Mutating a nanobody against an AtuA-like ferredoxin-fold protein

The target is an AtuA-like ferredoxin-fold domain-containing protein, possibly just one domain of it, and the binder is a nanobody. None of these binders has been made or tested, so every structure and binding effect is a prediction.

Target sequence: MGIPVHELAHARAGDKGDTSNIGVFGYDDDSYQILKKELTATHVENELEEIVEGSVTRYDLPQLNGFNFVLEGALAGGVTTSARIDTHGKSLSYALLDIEVDHSYDC

Starting nanobody: QVQLVQSGGGLVQAGGSLRLSCAASVRAVSDLMVGWYRQAPGKQRELVADIDMYGDTFYADSGKGRFTISRDNAKNTVYLQMNRLKPEDTAVYYCHALYFDEGVPDAWGQGTQVTVSS

Co-folded model of the target and the binder:
């Protein structure tokens, strides 16, 4: 029923300080329309709540079939035992690409 | 604010090669997430290839195996090497940078024409 974002899109990742930018670009217009509806900033915040302490903002880039997600306070401090991440923004892009979105085949 | 200046392009016979350049100013190219897009007359702008801050690349199917995106930090430039060009590669090519700045998330290059004759 749900499908991971990476079946609909690829990602470009970057960071500056504690802020991560994750560009998410749908493979085609149909993929973009699904993500526009389902991959909301709130959905990303909820799915990544154990990693991102700050806010998530989604900027739509419709000419590119994509989005720029800005994740402020992108890593919880070093208090988590699983926080051994070598690539800060890149690891977040992998986590975002694993988020499942509800793409109906009339389920 | 980031500025992107494109060069390369032009007329080439089918089967030929071109290298497009996208030179960045104001910011190091290593701090940018850069994509190459193209737009043929009457069509939507489409992604060709991109490279993120960490050097990871993605290629759209239309150019996969023929096109290579690369970054030269010393020259502050991103390249698109296009080999085995076909007439259907004829388009205006644009580079696009996504980056962090307060309130200004992206920039576009001015575009360069690539024309592939049969």
């Amino acid at each position: 029923m749900g499908i991971p974002v990476h079946e609909l899109a690829h990602a470009r990742a970057g960071d500056k300080g504690d802020t991560s930018n994750i560009g998410v670009f749908g493979y085609d217009d149909d993929s973009y329309q699904i993500l526009k509806k389902e991959l909301t900033a709130t959905h990303v915040e909820n799915e990544l709540e154990e990693i991102v302490e700050g806010s998530v903002t989604r900027y739509d880039l419709p000419q590119l079939n994509g989005f720029n997600f800005v994740l402020e306070g992108a890593l919880a401090g070093g208090v988590t035992t699983s926080a051994r991440i070598d690539t800060h923004g890149k690891s977040l892009s992998y986590a975002l690409l694993d988020i499942e979105v509800d793409h109906s085949y009339d389920c | 604010q980031v500025q992107l200046v494109q060069s390369g392009g032009g007329l080439v016979q089918a089967g030929g090669s071109l290298r497009l350049s996208c030179a960045a100013s104001v910011r190091a190219v290593s701090d940018l997430m850069v994509g190459w897009y193209r737009q043929a007359p009457g069509k939507q702008r489409e992604l060709v290839a991109d490279i993120d801050m960490y050097g990871d690349t993605f290629y759209a199917d239309s150019g996969k195996g023929r096109f290579t995106i690369s970054r030269d930090n010393a020259k502050n430039t991103v390249y698109l090497q296009m080999n085995r060009l076909k007439p259907e590669d004829t388009a205006v090519y644009y580079c696009h940078a996504l980056y962090f700045d307060e309130g200004v998330p992206d920039a576009w290059g001015q575009g360069t024409q690539v024309t592939v004759s049969s």

Residues are numbered sequentially along each chain, not by an antibody scheme. The target's site is mostly strands, including H10, R12 to K16, N21, Y59 and N68, together with loop residues such as Y27 and L64 and the helical G89 and K90.

Every mutation is made in the nanobody, on the best design so far, called the template. A mutant predicted to bind better becomes the new template, and any other is dropped.

Together, D52->Q and Y54->N in CDR2 are predicted to destabilize the complex. Q52 hydrogen-bonds to the backbone of target A13 but gives up the aspartate's salt bridge to target K90, which binder D56 also stops pairing with. N54 makes no lasting contact, whereas the tyrosine lay against target A13, G14, G89 and K90. Either mutation could be responsible.

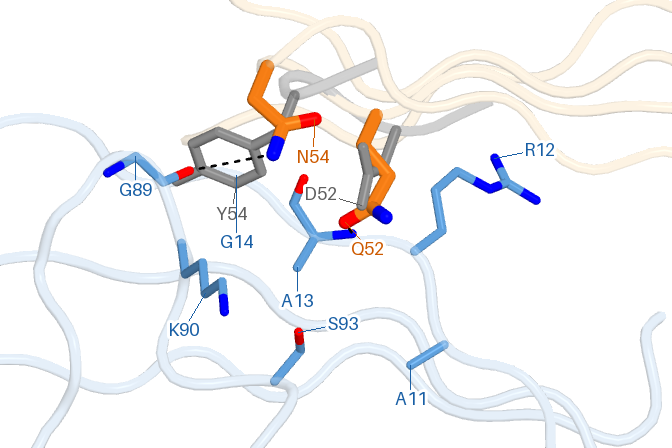
D52->Q and Y54->N near target R12, A13, G89 and K90, with old side chains gray, new ones orange and target residues blue. In every panel, a dashed line is a polar contact in that particular model; the text follows the consensus of the predictions, so the two can differ.

With F100->Y in CDR3, the modelled hold on the target is firmer than the template's. The phenylalanine rested on target G14 to K16 and T19 to N21. The tyrosine instead lies against target Y59 and V70 and hydrogen-bonds to Y59, so its hydroxyl may help anchor the ring there. This mutant becomes the template.

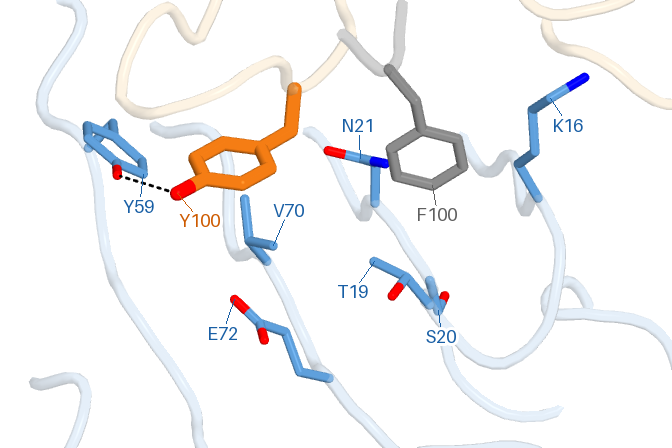
F100->Y with target K16, N21, Y59 and V70.

M33->F in CDR1 gives a weaker binder than the template, by the model's reckoning. Both side chains touch target R12, A13, G14 and N21, but binder D52 now loses its packing against target A13. A rigid ring may crowd a space that flexible methionine fits.

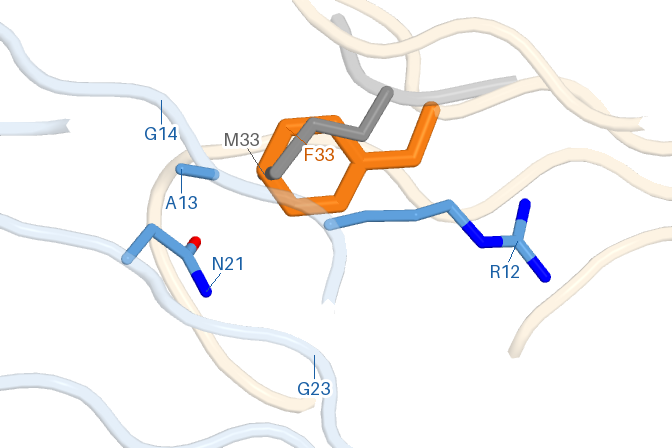
M33->F with target R12, A13, G14 and N21.

After F58->S in CDR2, the binder is expected to hold on more loosely. The phenylalanine packed against the rings of target H10 and Y27. Serine offers H10 a hydrogen bond, which apparently does not repay the lost aromatic packing.

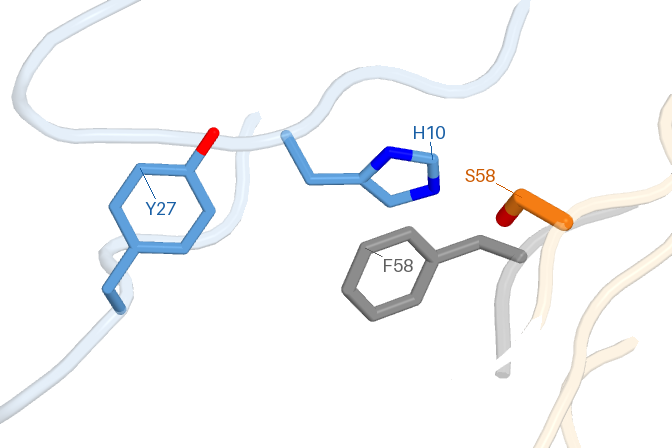
F58->S with target H10 and Y27.

Y54->K is predicted to destabilize the complex greatly. The tyrosine spanned target A13, G14 and H88 to K90, hydrogen-bonding to D15 and the backbone of G89. Lysine only grazes target S91, and binder D52 loses its salt bridge to target K90. Glycines leave backbone exposed, which probably suits a flat ring far better than a flexible, charged chain.

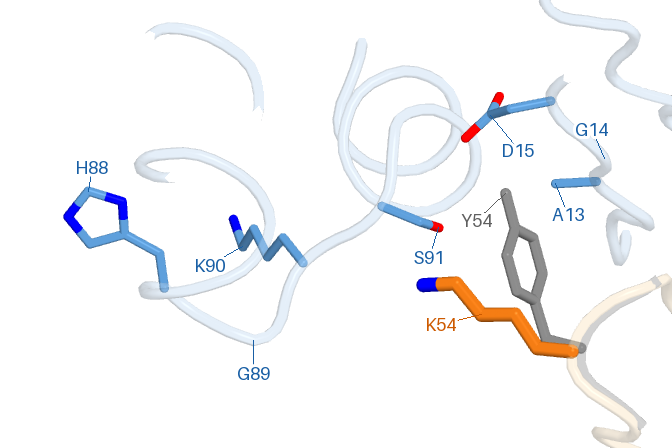
Y54->K with target G14, D15, G89, K90 and S91.

With G103->R in CDR3, the computed hold is neither firmer nor looser. The glycine only brushed target Y59, and the arginine finds no steady partner, suggesting that this position matters little to the interface. The template keeps G103.

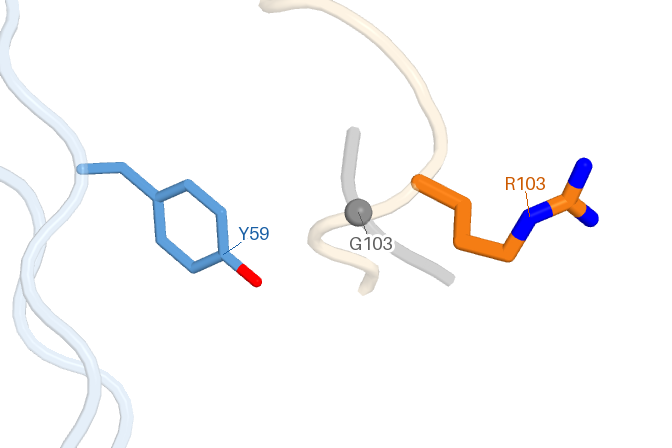
G103->R with target Y59.

Combining Y54->N with F58->Y yields a much weaker binder in the model. N54 scarcely reaches target A13, and the salt bridge from binder D52 to target K90 disappears. Y58 stays against target H10 but leaves Y27. The lysine result makes position 54 the likelier cause, though this pair cannot separate the effects.

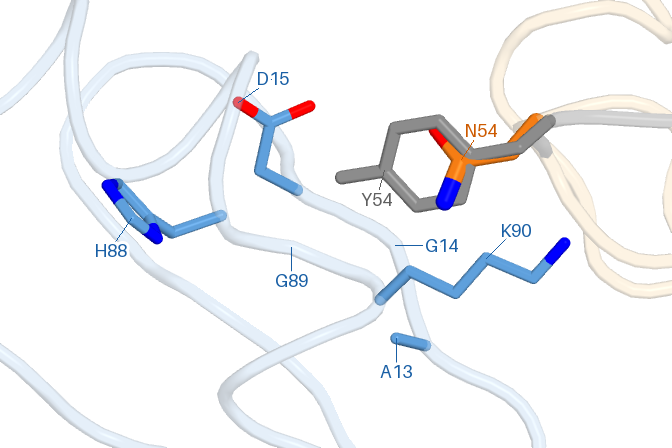
Y54->N with target A13, D15, G89 and K90.

After D106->E in CDR3, the binder is predicted to grip more tightly than the template. The aspartate hardly reached target L61, while glutamate packs against it. The charge is unchanged, so the extra methylene's reach is a plausible explanation. This mutant becomes the template.

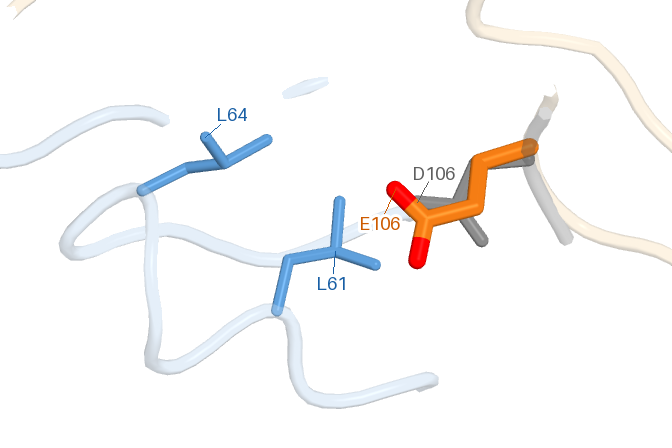
D106->E with target L61 and L64.

Y99->F in CDR3 destabilizes the modelled complex. Position 99 loses its backbone hydrogen bond to target N68, as does binder P105, and binder E106 parts from target L61. The deleted hydroxyl did not make those contacts, so it may act indirectly by supporting the loop's shape.

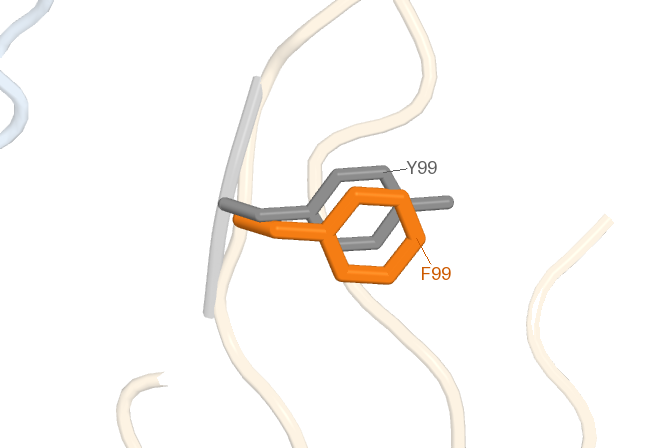
Y99->F, with no target residue close enough to be drawn.

With Y100->F and P105->D together, the predicted hold is firmer. The restored phenylalanine leaves target Y59 and V70 for N21 and N68, and its backbone hydrogen-bonds to target K16. D105 has no lasting contact, although the proline touched target Y59 and N68, and binder L98 shifts from target N68 to L61. Since tyrosine was favored earlier, the preferred ring may depend on the rest of the loop, but neither mutation can be credited alone. This mutant becomes the template.

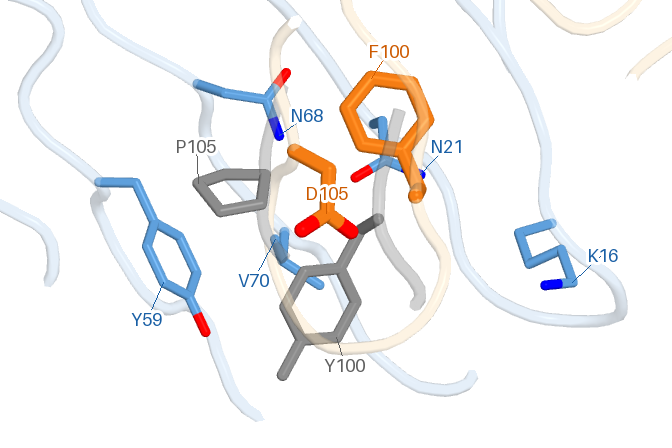
Y100->F and P105->D with target K16, N21, Y59, N68 and V70.

D52->N makes a far weaker binder, according to the model. The aspartate packed against target R12 and A13, hydrogen-bonded to the A13 backbone and formed a salt bridge with K90. Asparagine retains only the A13 packing. Because the side chains are nearly the same size, the negative charge is probably what matters between these basic target residues.

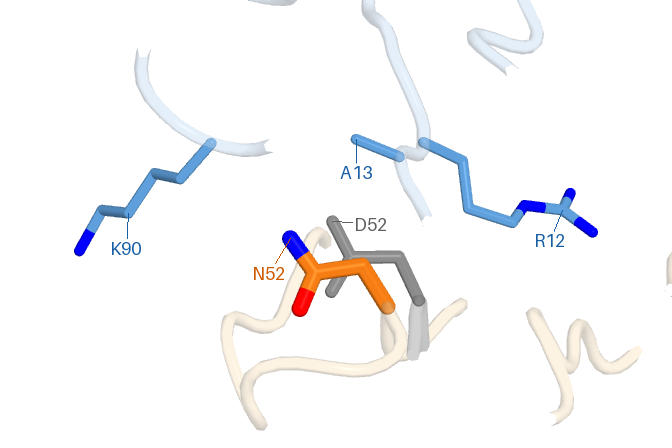
D52->N with target R12, A13 and K90.

After F100->L, the binder is expected to hold on much more loosely. Leucine touches target K16, T19 and N21, but the packing against N68 and the backbone hydrogen bond to K16 are gone. Binder L98 also loses target F25. Hydrophobicity alone seems insufficient at a position where phenylalanine and tyrosine have each served.

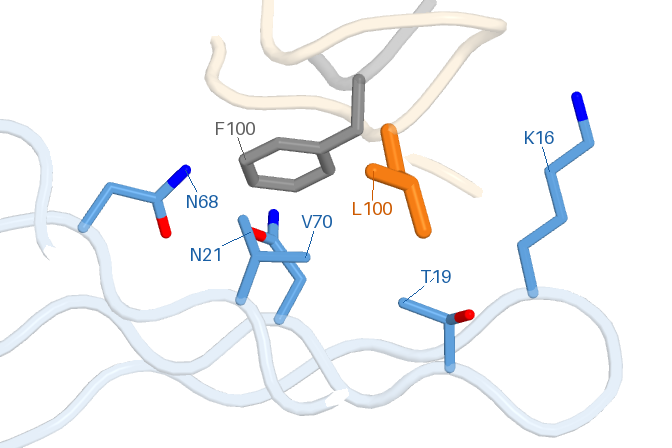
F100->L with target K16, T19, N21 and N68.

Y54->D paired with D105->G is predicted to destabilize the complex severely. D54 barely reaches target A13, abandoning the tyrosine's packing and hydrogen bonds, and its charge may be unwelcome near target D15. Position 105 has no steady contact before or after, which points toward position 54, although glycine could also loosen CDR3.

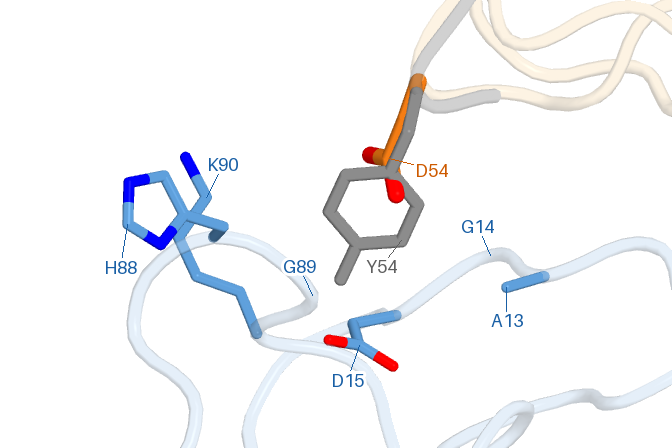
Y54->D with target A13, D15, G89 and K90.

With D52->G and M53->L, the computed hold is much looser. G52 only skims target R12 and A13 and cannot pair with K90. L53 preserves the methionine's backbone hydrogen bond to target A13 and its packing against G14, so the missing aspartate is the more likely cause.

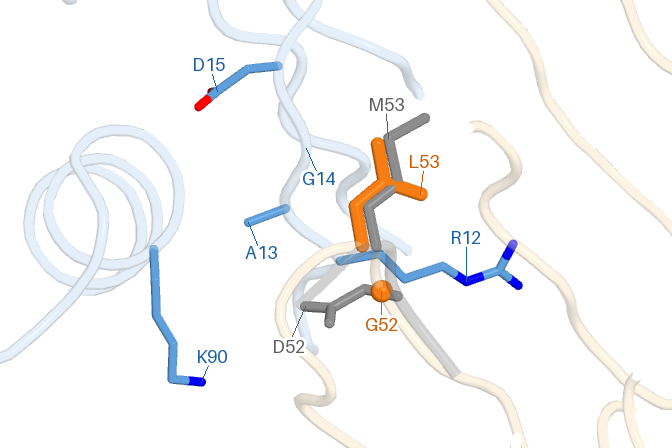
D52->G and M53->L with target R12, A13, G14 and K90.

D52->F gives a far weaker binder, by the model's reckoning. No reliable pose emerges, so there are no new contacts to interpret. A bulky, uncharged ring is presumably a poor substitute for a carboxylate between target R12 and K90.

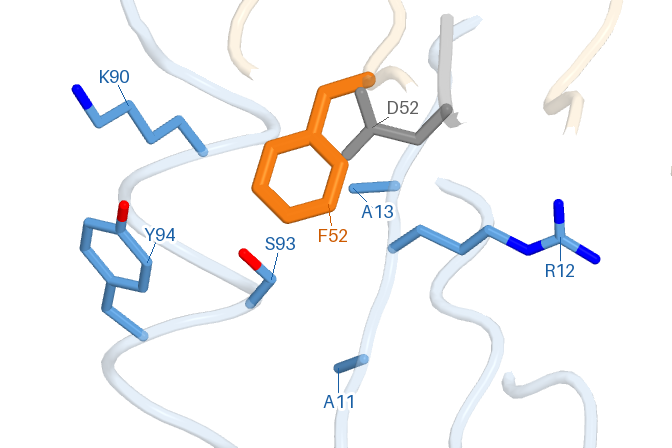
D52->F with target R12, A13, K90 and Y94.

After D52->L, the binder is predicted to hold on far more loosely, and its placement is again uncertain. Leucine branches like aspartate, but its side chain can neither accept a hydrogen bond from target A13 nor pair with K90. Shape alone appears not to be enough.

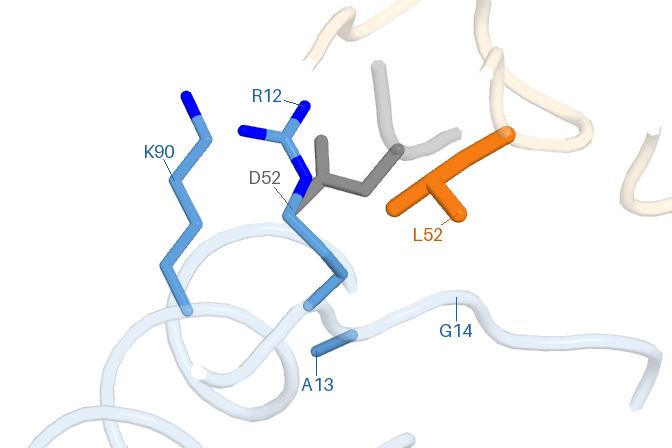
D52->L with target R12, A13, G14 and K90.

D56->S in CDR2 leaves the modelled complex about as stable as before. Serine still packs against target K90 and replaces the salt bridge with a hydrogen bond. With binder D52 available to pair with that lysine, a neutral polar partner seems sufficient here. The template keeps D56.

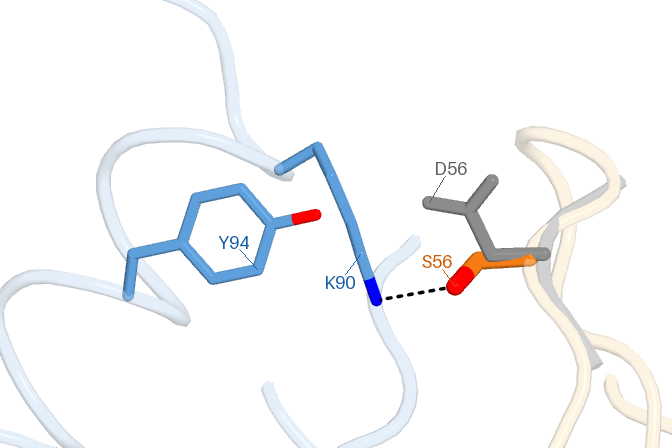
D56->S with target K90 and Y94.

With Y54->D and V104->A, the predicted hold is much looser. D54 only brushes target K90, and A104 keeps the valine's contact with target Y59 but loses N68. Binder D52 and F100 also lose their hydrogen bonds to target A13 and K16, respectively. This fits the other replacements of Y54, but leaves the alanine's share unknown.

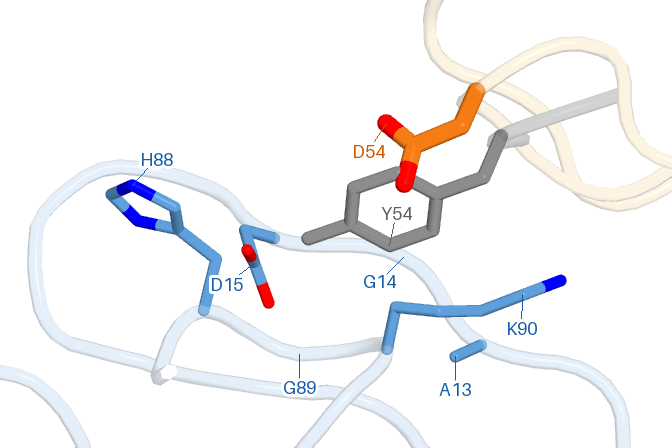
Y54->D with target A13, D15, G89 and K90.

The best design overall is the template formed by Y100->F and P105->D. With position 100 back to phenylalanine, it differs from the start only by P105->D and D106->E. It is predicted to bind far better than the start, with a confidently modelled interface. Neither new side chain is among its steady contacts, so the gain is not directly explained and may come from how CDR3 settles.

Final nanobody: QVQLVQSGGGLVQAGGSLRLSCAASVRAVSDLMVGWYRQAPGKQRELVADIDMYGDTFYADSGKGRFTISRDNAKNTVYLQMNRLKPEDTAVYYCHALYFDEGVDEAWGQGTQVTVSS

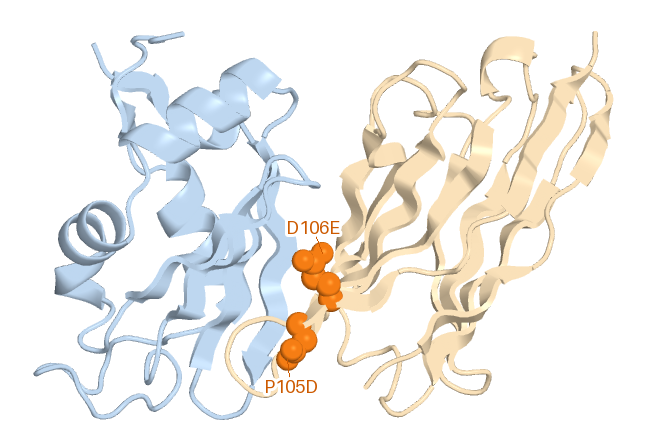
The final complex, with the target pale blue, the binder pale orange and the side chains that differ from the start as orange spheres.

For this target, the predictions favor an interface built around CDR2. Binder position 52 wants aspartate, between target R12 and K90, and position 54 wants tyrosine, lying over target A13 and H88 to K90 and hydrogen-bonding to D15. Phenylalanine at binder 58 covers target H10 and Y27, methionine is preferred to phenylalanine at 33, and 56 accepts aspartate or serine. Binder Y37 and D50 also engage target R12, but were never varied.

In the binder's CDR3, the predictions favor tyrosine at 99, an aromatic ring at 100 (phenylalanine when paired with D105) and glutamate at 106, while 103 tolerates arginine. They argue most strongly against removing the charge at 52, replacing the ring at 54 with a polar or charged chain, and putting leucine at 100.